Side-chain swaps in a nanobody designed against a gammaproteobacterial response regulator

The target is a response regulator from Gammaproteobacteria, with the sequence: MESQKRILAIDDEEGVRNAFILALEDTDYTVETVSTGEEGLEKAAANTPDLVFLDLHMPGIGGIETLYRLQKDWPQVPVYIVTAFHERYFKELEQAVADGLSFELIRKPAEAELICAVVRGTLETVARDDTP

The starting binder, a nanobody numbered sequentially along its chain, is: QVQLQESGGGLVQAGGSLRLSCAASGRTFSLRRMGWFRQAPGKEREFVAAVFVSVGMPYYADSVKGRFTISRDNAKNTVFLQMNSLKPEDTAVYYCAGAVSRNSRLTPENADYWGKGTQVTVSS

Computed backbone of the complex, before any changes:
């Protein structure tokens, strides 16, 4: 009973949050959505997710600061940044790479099949042969 | 499963430019990072530049920022390194590398595929 994986999606757009819920509705994953980075960090502190989808363009602390805090407190949790591909974030994301943060990028809109493939590939199978 | 082939190396005077290409073939859909390393004689292989394959976002070593530009042609699975304002210290064998790792940084340790390298020589 303890094999159920937890997905946290952080995005200020209701339509995007609903898309994550619908994409994973026929799965055994527990899906939570929140609208701000602050709420996302509170949820992660209360019950650590197994995977995070993170929007960059949000009010409040925003996606970049949320990424830094997630990686500081939960460095083992995979983070998939879902972005509309605005070059304005490249400089900040490049700095995040230089600072040693780990994340992947997905271009919005993320279709349901991609969301499912990302989640299953990350949580249920070996995504690559990276054993030493 | 993936083969990487570099081209575009050569001899150039300081201040000049070269453009390197790396063509990827095989199971290229698995690549998450592609980029460039270089190795001068007697030195360790060092990171130059890479892209997140998914969206084309580039990142660079500090030593080449502002002079080198990495870009990707998705249709041909080819990565380019435009090298401008070349200096003698840029002289090295340049290697294309690719990784399937989820790690954001491309490192010699996590790179899964390597090209044979192409010599770049910058004369003073």
């Amino acid at each position: 009973m303890e094999s159920q994986k937890r997905i946290l999606a952080i995005d200020d757009e209701e339509g995007v949050r609903n898309a994550f819920i619908l994409a994973l509705e026929d799965t055994d994953y527990t899906v939570e959505t929140v609208s701000t980075g602050e709420e996302g960090l509170e949820k992660a502190a209360a019950n650590t997710p197994d995977l995070v989808f993170l929007d960059l363009h949000m009010p409040g602390i925003g996606g970049i600061e949320t990424l830094y805090r997630l990686q500081k407190d939960w460095p083992q949790v995979p983070v998939y940044i879902v972005t509309a591909f605005h070059e304005r974030y490249f400089k900040e994301l490049e700095q995040a790479v230089a600072d040693g943060l780990s994340f992947e990028l997905i271009r919005k809109p993320a279709e349901a099949e991609l969301i499912c493939a990302v989640v299953r590939g990350t949580l249920e199978t070996v995504a690559r042969d990276d054993t030493p | 499963q993936v083969q990487l082939q570099e081209s575009g190396g050569g001899l150039v005077q300081a201040g000049g430019s070269l453009r390197l290409s790396c063509a990827a073939s095989g199971r290229t859909f698995s690549l998450r990072r592609m980029g460039w390393f270089r190795q001068a004689p007697g030195k360790e292989r060092e990171f130059v530049a890479a892209v997140f394959v998914s969206v084309g976002m580039p990142y660079y070593a500090d030593s080449v920022k502002g002079r080198f530009t990495i870009s990707r042609d998705n249709a041909k699975n080819t990565v380019f390194l435009q090298m401008n304002s070349l200096k003698p210290e840029d002289t090295a064998v340049y290697y294309c590398a690719g990784a399937v790792s989820r790690n954001s940084r491309l490192t010699p340790e996590n790179a899964d595929y390597w090209g044979k390298g192409t010599q770049v020589t910058v004369s003073s």

All structures here, and all gains and losses in binding, are computed rather than measured.

The first step is Phe52Ile, in CDR2 of the binder, where the phenylalanine lies against the target's Val97, Phe103, Glu104 and Leu105. The variant is expected to be a much weaker binder, and the starting design remains the reference. It cannot be placed reliably on the target. Isoleucine is hydrophobic too, but its short, branched shape probably cannot replace a flat ring.

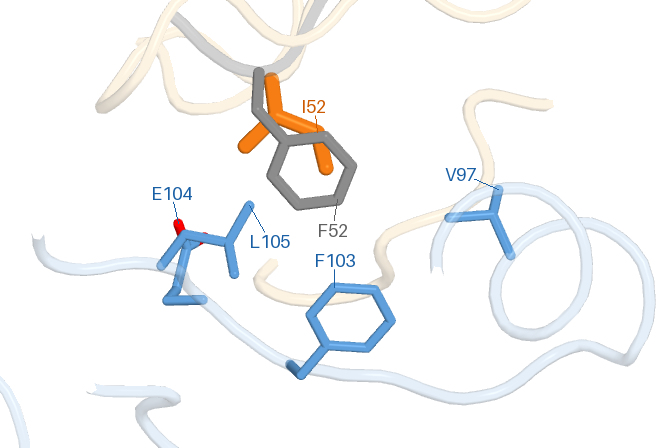
Phe52Ile beside target Val97, Phe103, Glu104 and Leu105, with the old side chain gray, the new one orange and target residues blue. The close-ups each come from a single predicted structure, whose polar contacts are dashed; the text counts only contacts that most of the models share.

Met57Trp/Asn103Asp/Asp112Glu follows. In CDR2, Met57 touches target Phe90, Leu93 and Leu105; in CDR3, Asn103 grazes target Ser102 and Asp112 forms a salt bridge with target Arg128. This design is expected to be a stronger binder and becomes the reference. Trp57 additionally reaches target Phe85 and Glu94, Asp103 hydrogen-bonds to target Ser102, and Glu112 has no lasting contact. The binder's Arg102 and Ser104 gain backbone-to-backbone hydrogen bonds with target Phe103 and Leu101, respectively, though some other contacts lapse. Fuller coverage of the hydrophobic patch may help, but the swaps cannot be credited separately.

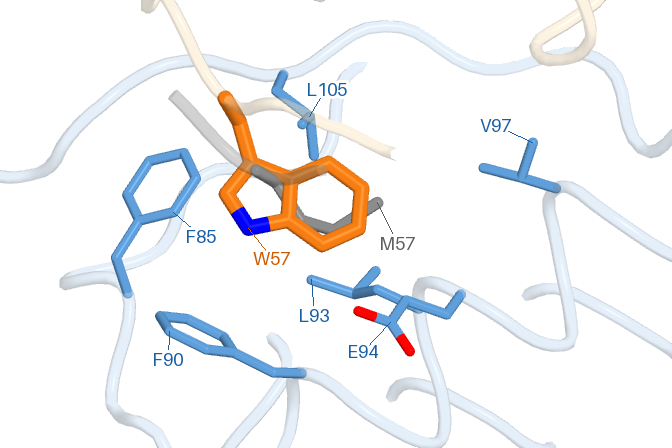
Met57Trp among target Phe85, Phe90, Leu93, Glu94, Val97 and Leu105.

Phe52Tyr/Trp57Phe/Arg102Gly alters both CDR2 rings on the target's hydrophobic face, along with the CDR3 residue whose backbone pairs with target Phe103. A far weaker binder is expected, so the reference stays. Both new rings keep their neighbors, and Tyr52 adds a hydrogen bond to the backbone of target Phe103. Gly102 bonds to target Ser102 instead, while binder residues 103 and 104 lose hydrogen bonds. Glycine may loosen the loop, although the ring swaps could also be responsible.

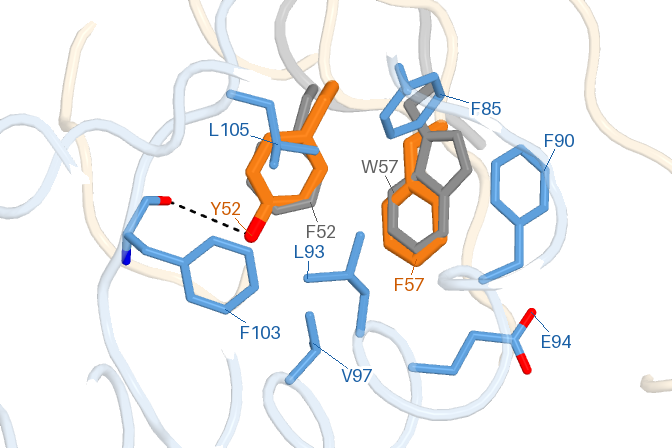
Trp57Phe and Phe52Tyr with target Phe85, Phe90, Leu93, Val97, Phe103 and Leu105.

In Arg102Trp/Glu112Ala, the arginine being replaced holds target Phe103 only through the backbone, and the glutamate has no stable partner. The result is expected to be a stronger binder, and both swaps are carried forward. Trp102 keeps the backbone bond and rests against target Pro78, Tyr80, Phe103 and Glu104, whereas Ala112 stays unengaged. The added ring contact is the likelier explanation, though it is not tested alone.

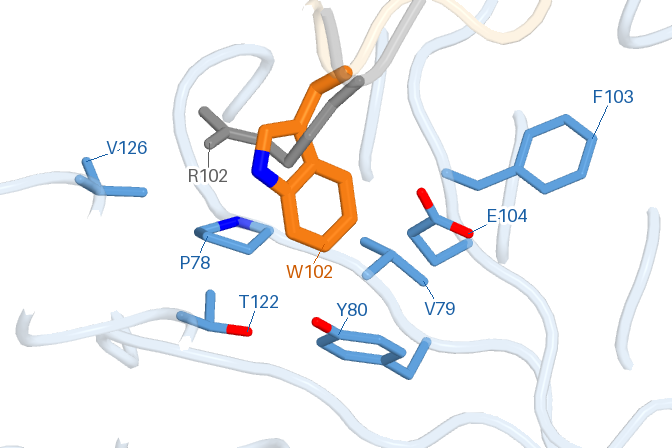
Arg102Trp near target Pro78, Tyr80, Phe103 and Glu104.

The next step applies Phe52Tyr/Trp57Phe to this reference, in which Phe52 meets target Val97, Phe103 and Leu105, and Trp57 covers target Phe85, Phe90, Leu93, Glu94 and Leu105. The variant is expected to be a much weaker binder and is dropped. The rings retain these partners and Tyr52 adds target Glu104, while the salt bridge from framework Lys65 to target Glu94 disappears. The contacts alone hardly explain so large a loss, but a hydroxyl could be awkward to bury here.

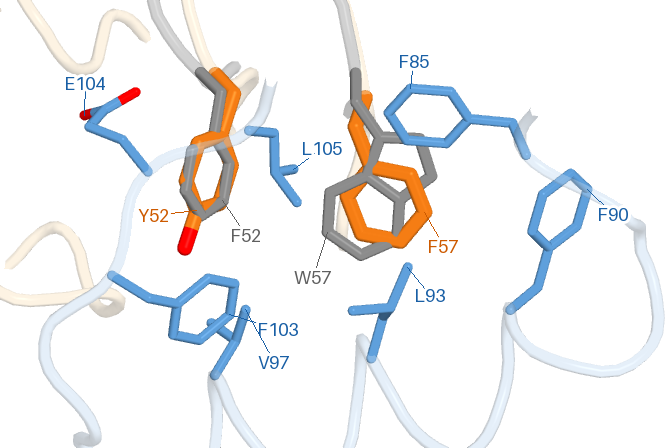
Trp57Phe and Phe52Tyr against target Phe85, Phe90, Leu93, Val97, Phe103 and Leu105.

Phe52Met/Val55Phe/Val100Tyr again replaces the ring beside target Val97, Phe103 and Leu105. Val55, also in CDR2, touches target Phe85, Leu105 and Ile106, with a backbone hydrogen bond to Arg107; Val100 in CDR3 has no consistent contact. The expectation is a far weaker binder, and the reference holds. No dependable pose emerges. Losing the ring at 52 would fit the isoleucine result, though added bulk at 55 or 100 may also interfere.

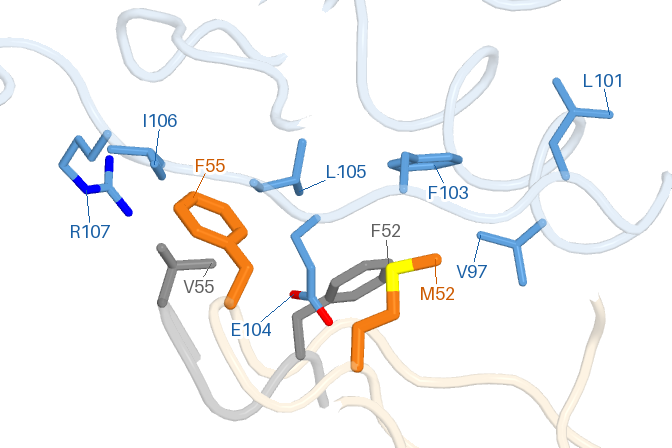
Val55Phe and Phe52Met near target Val97, Phe103, Leu105, Ile106 and Arg107.

Trp57Phe is then tried alone, at the patch around target Phe85, Phe90 and Leu93. It is expected to be a comparable binder, and the reference keeps tryptophan. The smaller ring reaches the same residues, and the Lys65 salt bridge again lapses. Since both changes are tolerated, the earlier loss with Phe52Tyr/Trp57Phe points to the tyrosine, at least in that pairing.

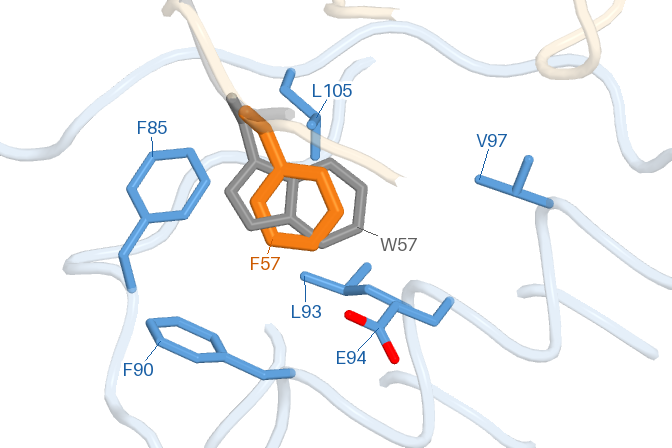
Trp57Phe with target Phe85, Phe90, Leu93, Glu94, Val97 and Leu105.

Asp103Asn restores the starting residue at a CDR3 position where aspartate now only brushes target Leu101 and Ser102. This version is expected to be a stronger binder and takes over as the reference. Asn103 sits against target Gly100 and hydrogen-bonds to its backbone, while its own backbone bonds to target Ser102. An amide can donate a hydrogen bond to a backbone carbonyl, as a carboxylate cannot, which probably accounts for the gain. The earlier triple swap may therefore have advanced despite Asp103.

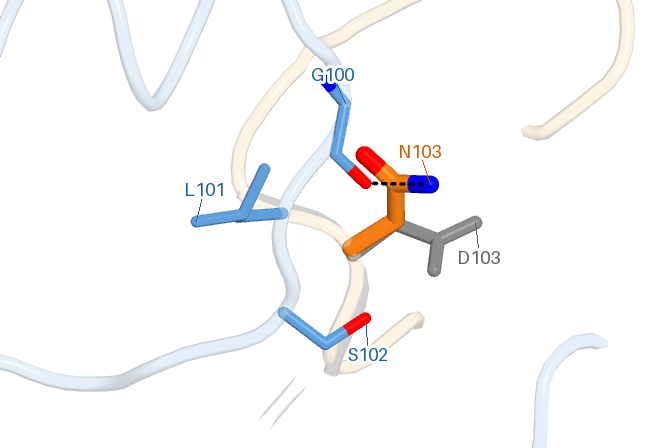
Asp103Asn beside target Gly100, Leu101 and Ser102.

Arg32Glu/Ser101Ala replaces a CDR1 arginine that forms a salt bridge with target Glu104, albeit near the like-charged target Arg128, and a CDR3 serine that skims target Asp130. The pair is expected to give a much weaker binder and is not kept. The model finds no convincing placement. Setting a negative charge beside target Glu104 plausibly outweighs any attraction to Arg128, although losing the serine may matter too.

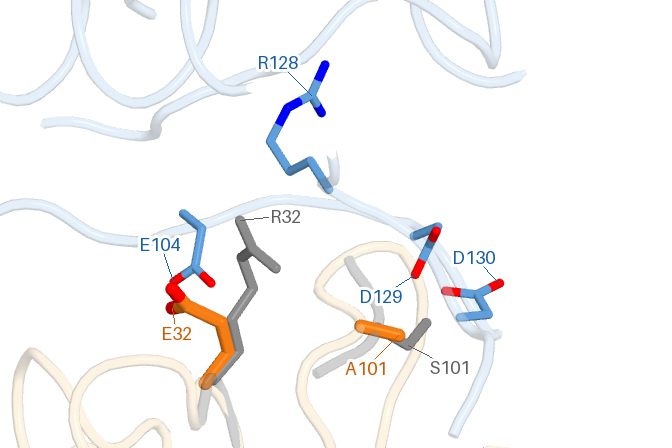
Arg32Glu and Ser101Ala overlaid on the reference pose, with target Glu104, Arg128, Asp129 and Asp130.

Arg105Lys changes a CDR3 residue that leans on target Val97 and Ala98 and hydrogen-bonds to the latter's backbone. An about equally strong binder is expected, and arginine stays. Lysine preserves the Val97 contact and the hydrogen bond, suggesting that either long side chain with a donor at its tip will serve.

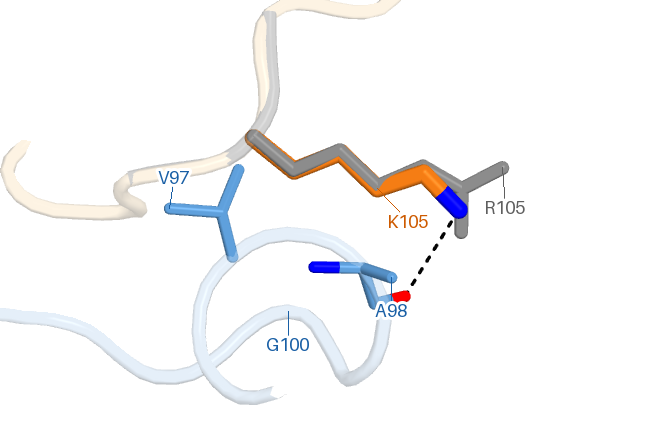
Arg105Lys next to target Val97, Ala98 and Gly100.

Trp57Phe is revisited with the binder's Asn103 in place, the tryptophan still covering target Phe85, Phe90, Leu93, Glu94 and Leu105. The variant is again expected to be a similar binder, leaving the reference unchanged. Phenylalanine retains all these partners, so a single ring seems sufficient.

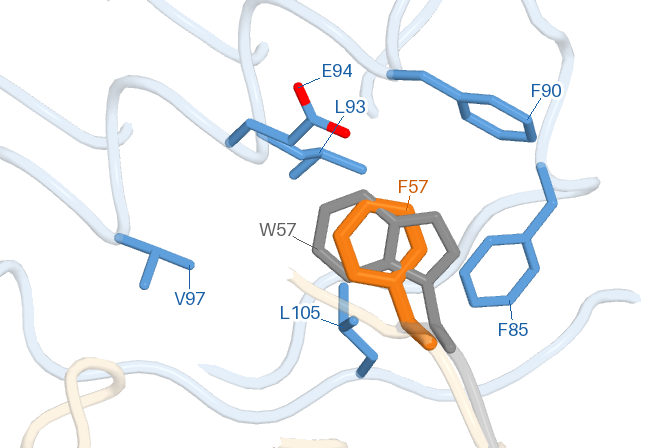
Trp57Phe among target Phe85, Phe90, Leu93, Glu94, Val97 and Leu105.

Arg32Leu/Asn103Ser/Ser104Arg involves the arginine paired with target Glu104, the asparagine bonded to target Gly100 and Ser102, and a serine that nestles against target Val97 and Phe103 while hydrogen-bonding to the Leu101 backbone. This is expected to be a far weaker binder and is discarded. Its position on the target is uncertain. Leucine cannot form the salt bridge, serine may not reach Gly100, and arginine may crowd a snug site; any of these could be responsible.

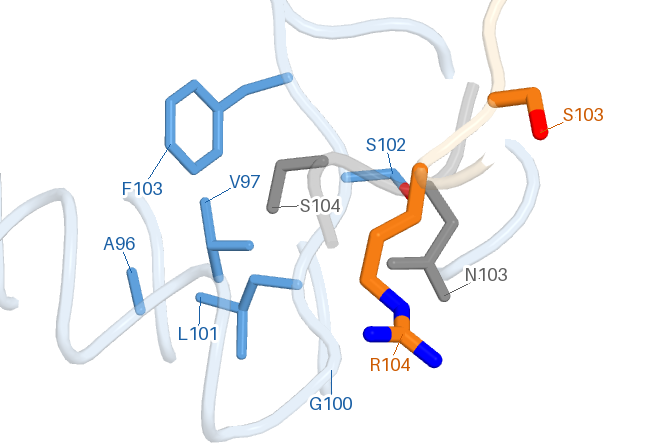
Ser104Arg and Asn103Ser near target Val97, Gly100, Leu101, Ser102 and Phe103.

Ser101Phe replaces the CDR3 serine that makes only glancing contact with target Asp130. It is expected to be a much weaker binder, so serine is retained. The binder shifts on the target and Phe101 finds no stable partner. Trp102 loses its backbone bond to target Phe103, and Asn103 lets go of target Gly100. The serine may help shape the loop that presents these neighbors.

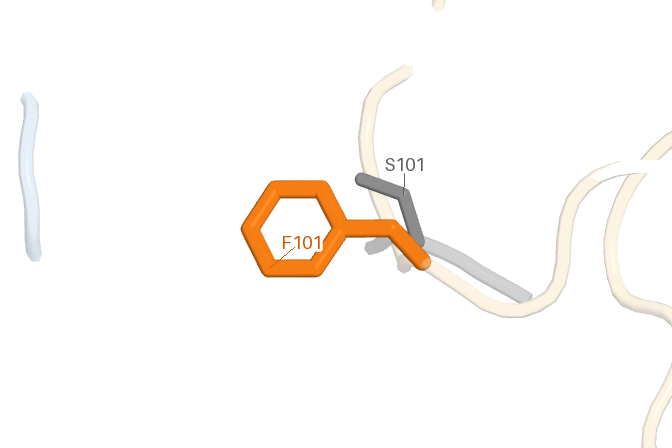
Ser101Phe with the old binder overlaid on the new pose and no target residue close enough to draw.

Ala112Ile changes a CDR3 residue with no persistent target contact. The variant is expected to be neither a stronger nor a weaker binder, and alanine stays. Isoleucine is likewise unengaged, which probably explains the tolerance.

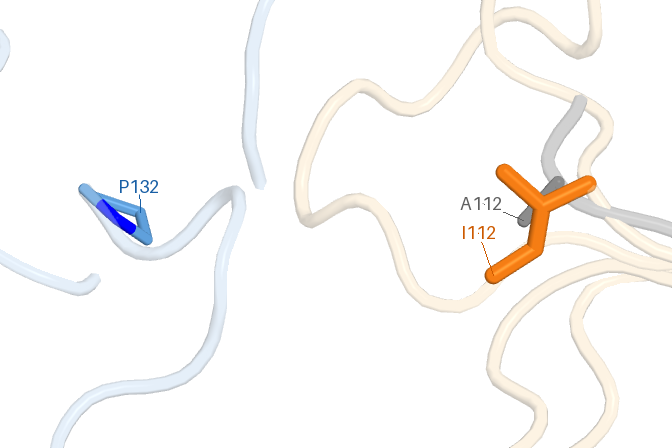
Ala112Ile near target Pro132.

In Arg33Leu/Val55Thr/Asn103Asp, the original CDR1 arginine bonds to target Glu104 and the Phe103 backbone, the valine adjoins target Phe85, Leu105 and Ile106, and the asparagine holds target Gly100 and Ser102. A far weaker binder is expected, and the reference stands. No trustworthy pose is obtained. Aspartate at 103 already fared worse than asparagine, and removing a salt bridge while putting a hydroxyl among hydrophobic residues probably adds to the cost.

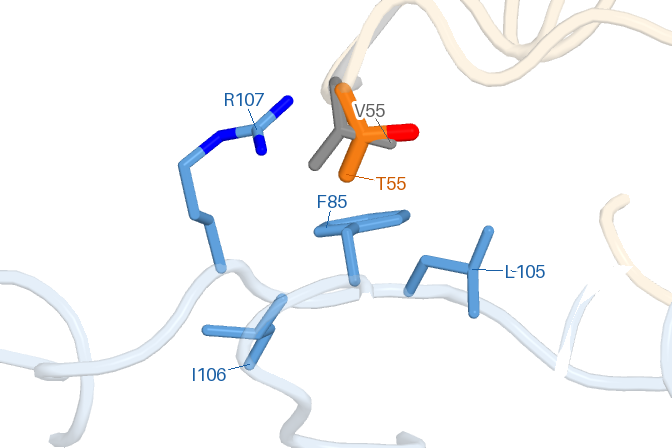
Val55Thr overlaid on the reference pose, with target Phe85, Leu105, Ile106 and Arg107.

The best design overall is the reference produced by Asp103Asn, which differs from the start by Met57Trp/Arg102Trp/Asp112Ala. It is expected to be a much stronger binder than the starting nanobody, and its interface is modelled with confidence. Its sequence is: QVQLQESGGGLVQAGGSLRLSCAASGRTFSLRRMGWFRQAPGKEREFVAAVFVSVGWPYYADSVKGRFTISRDNAKNTVFLQMNSLKPEDTAVYYCAGAVSWNSRLTPENAAYWGKGTQVTVSS

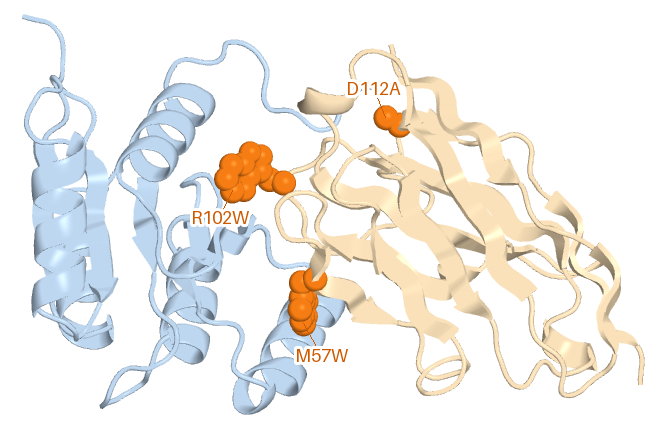
The final complex, with the target pale blue, the binder pale orange and the side chains that differ from the start as orange spheres.

For this target, the predictions favor aromatic rings over its hydrophobic surface: phenylalanine at binder position 52 against target Val97, Phe103 and Leu105, and tryptophan or phenylalanine at 57 over target Phe85, Phe90 and Leu93. Tryptophan at 102, against target Pro78 and Tyr80, also appears useful, though it was never introduced alone. Along target residues 98 to 103 they favor hydrogen bonds to the backbone, supplied by the binder's Trp102 main chain, Asn103, Ser104 and arginine or lysine at 105.

The binder's Arg32, Arg33 and Ser54 engage target Glu104, and its Val55 fits beside target Leu105. These seem worth keeping, although Ser54 was never varied and the others, like Ser104, changed only in combinations. Position 112 accepts alanine or isoleucine, and its original salt bridge appears dispensable. The predictions argue against replacing the binder's Phe52, placing a bulky ring at 101, using aspartate at 103 and, less certainly, removing the positive charges that face target Glu104.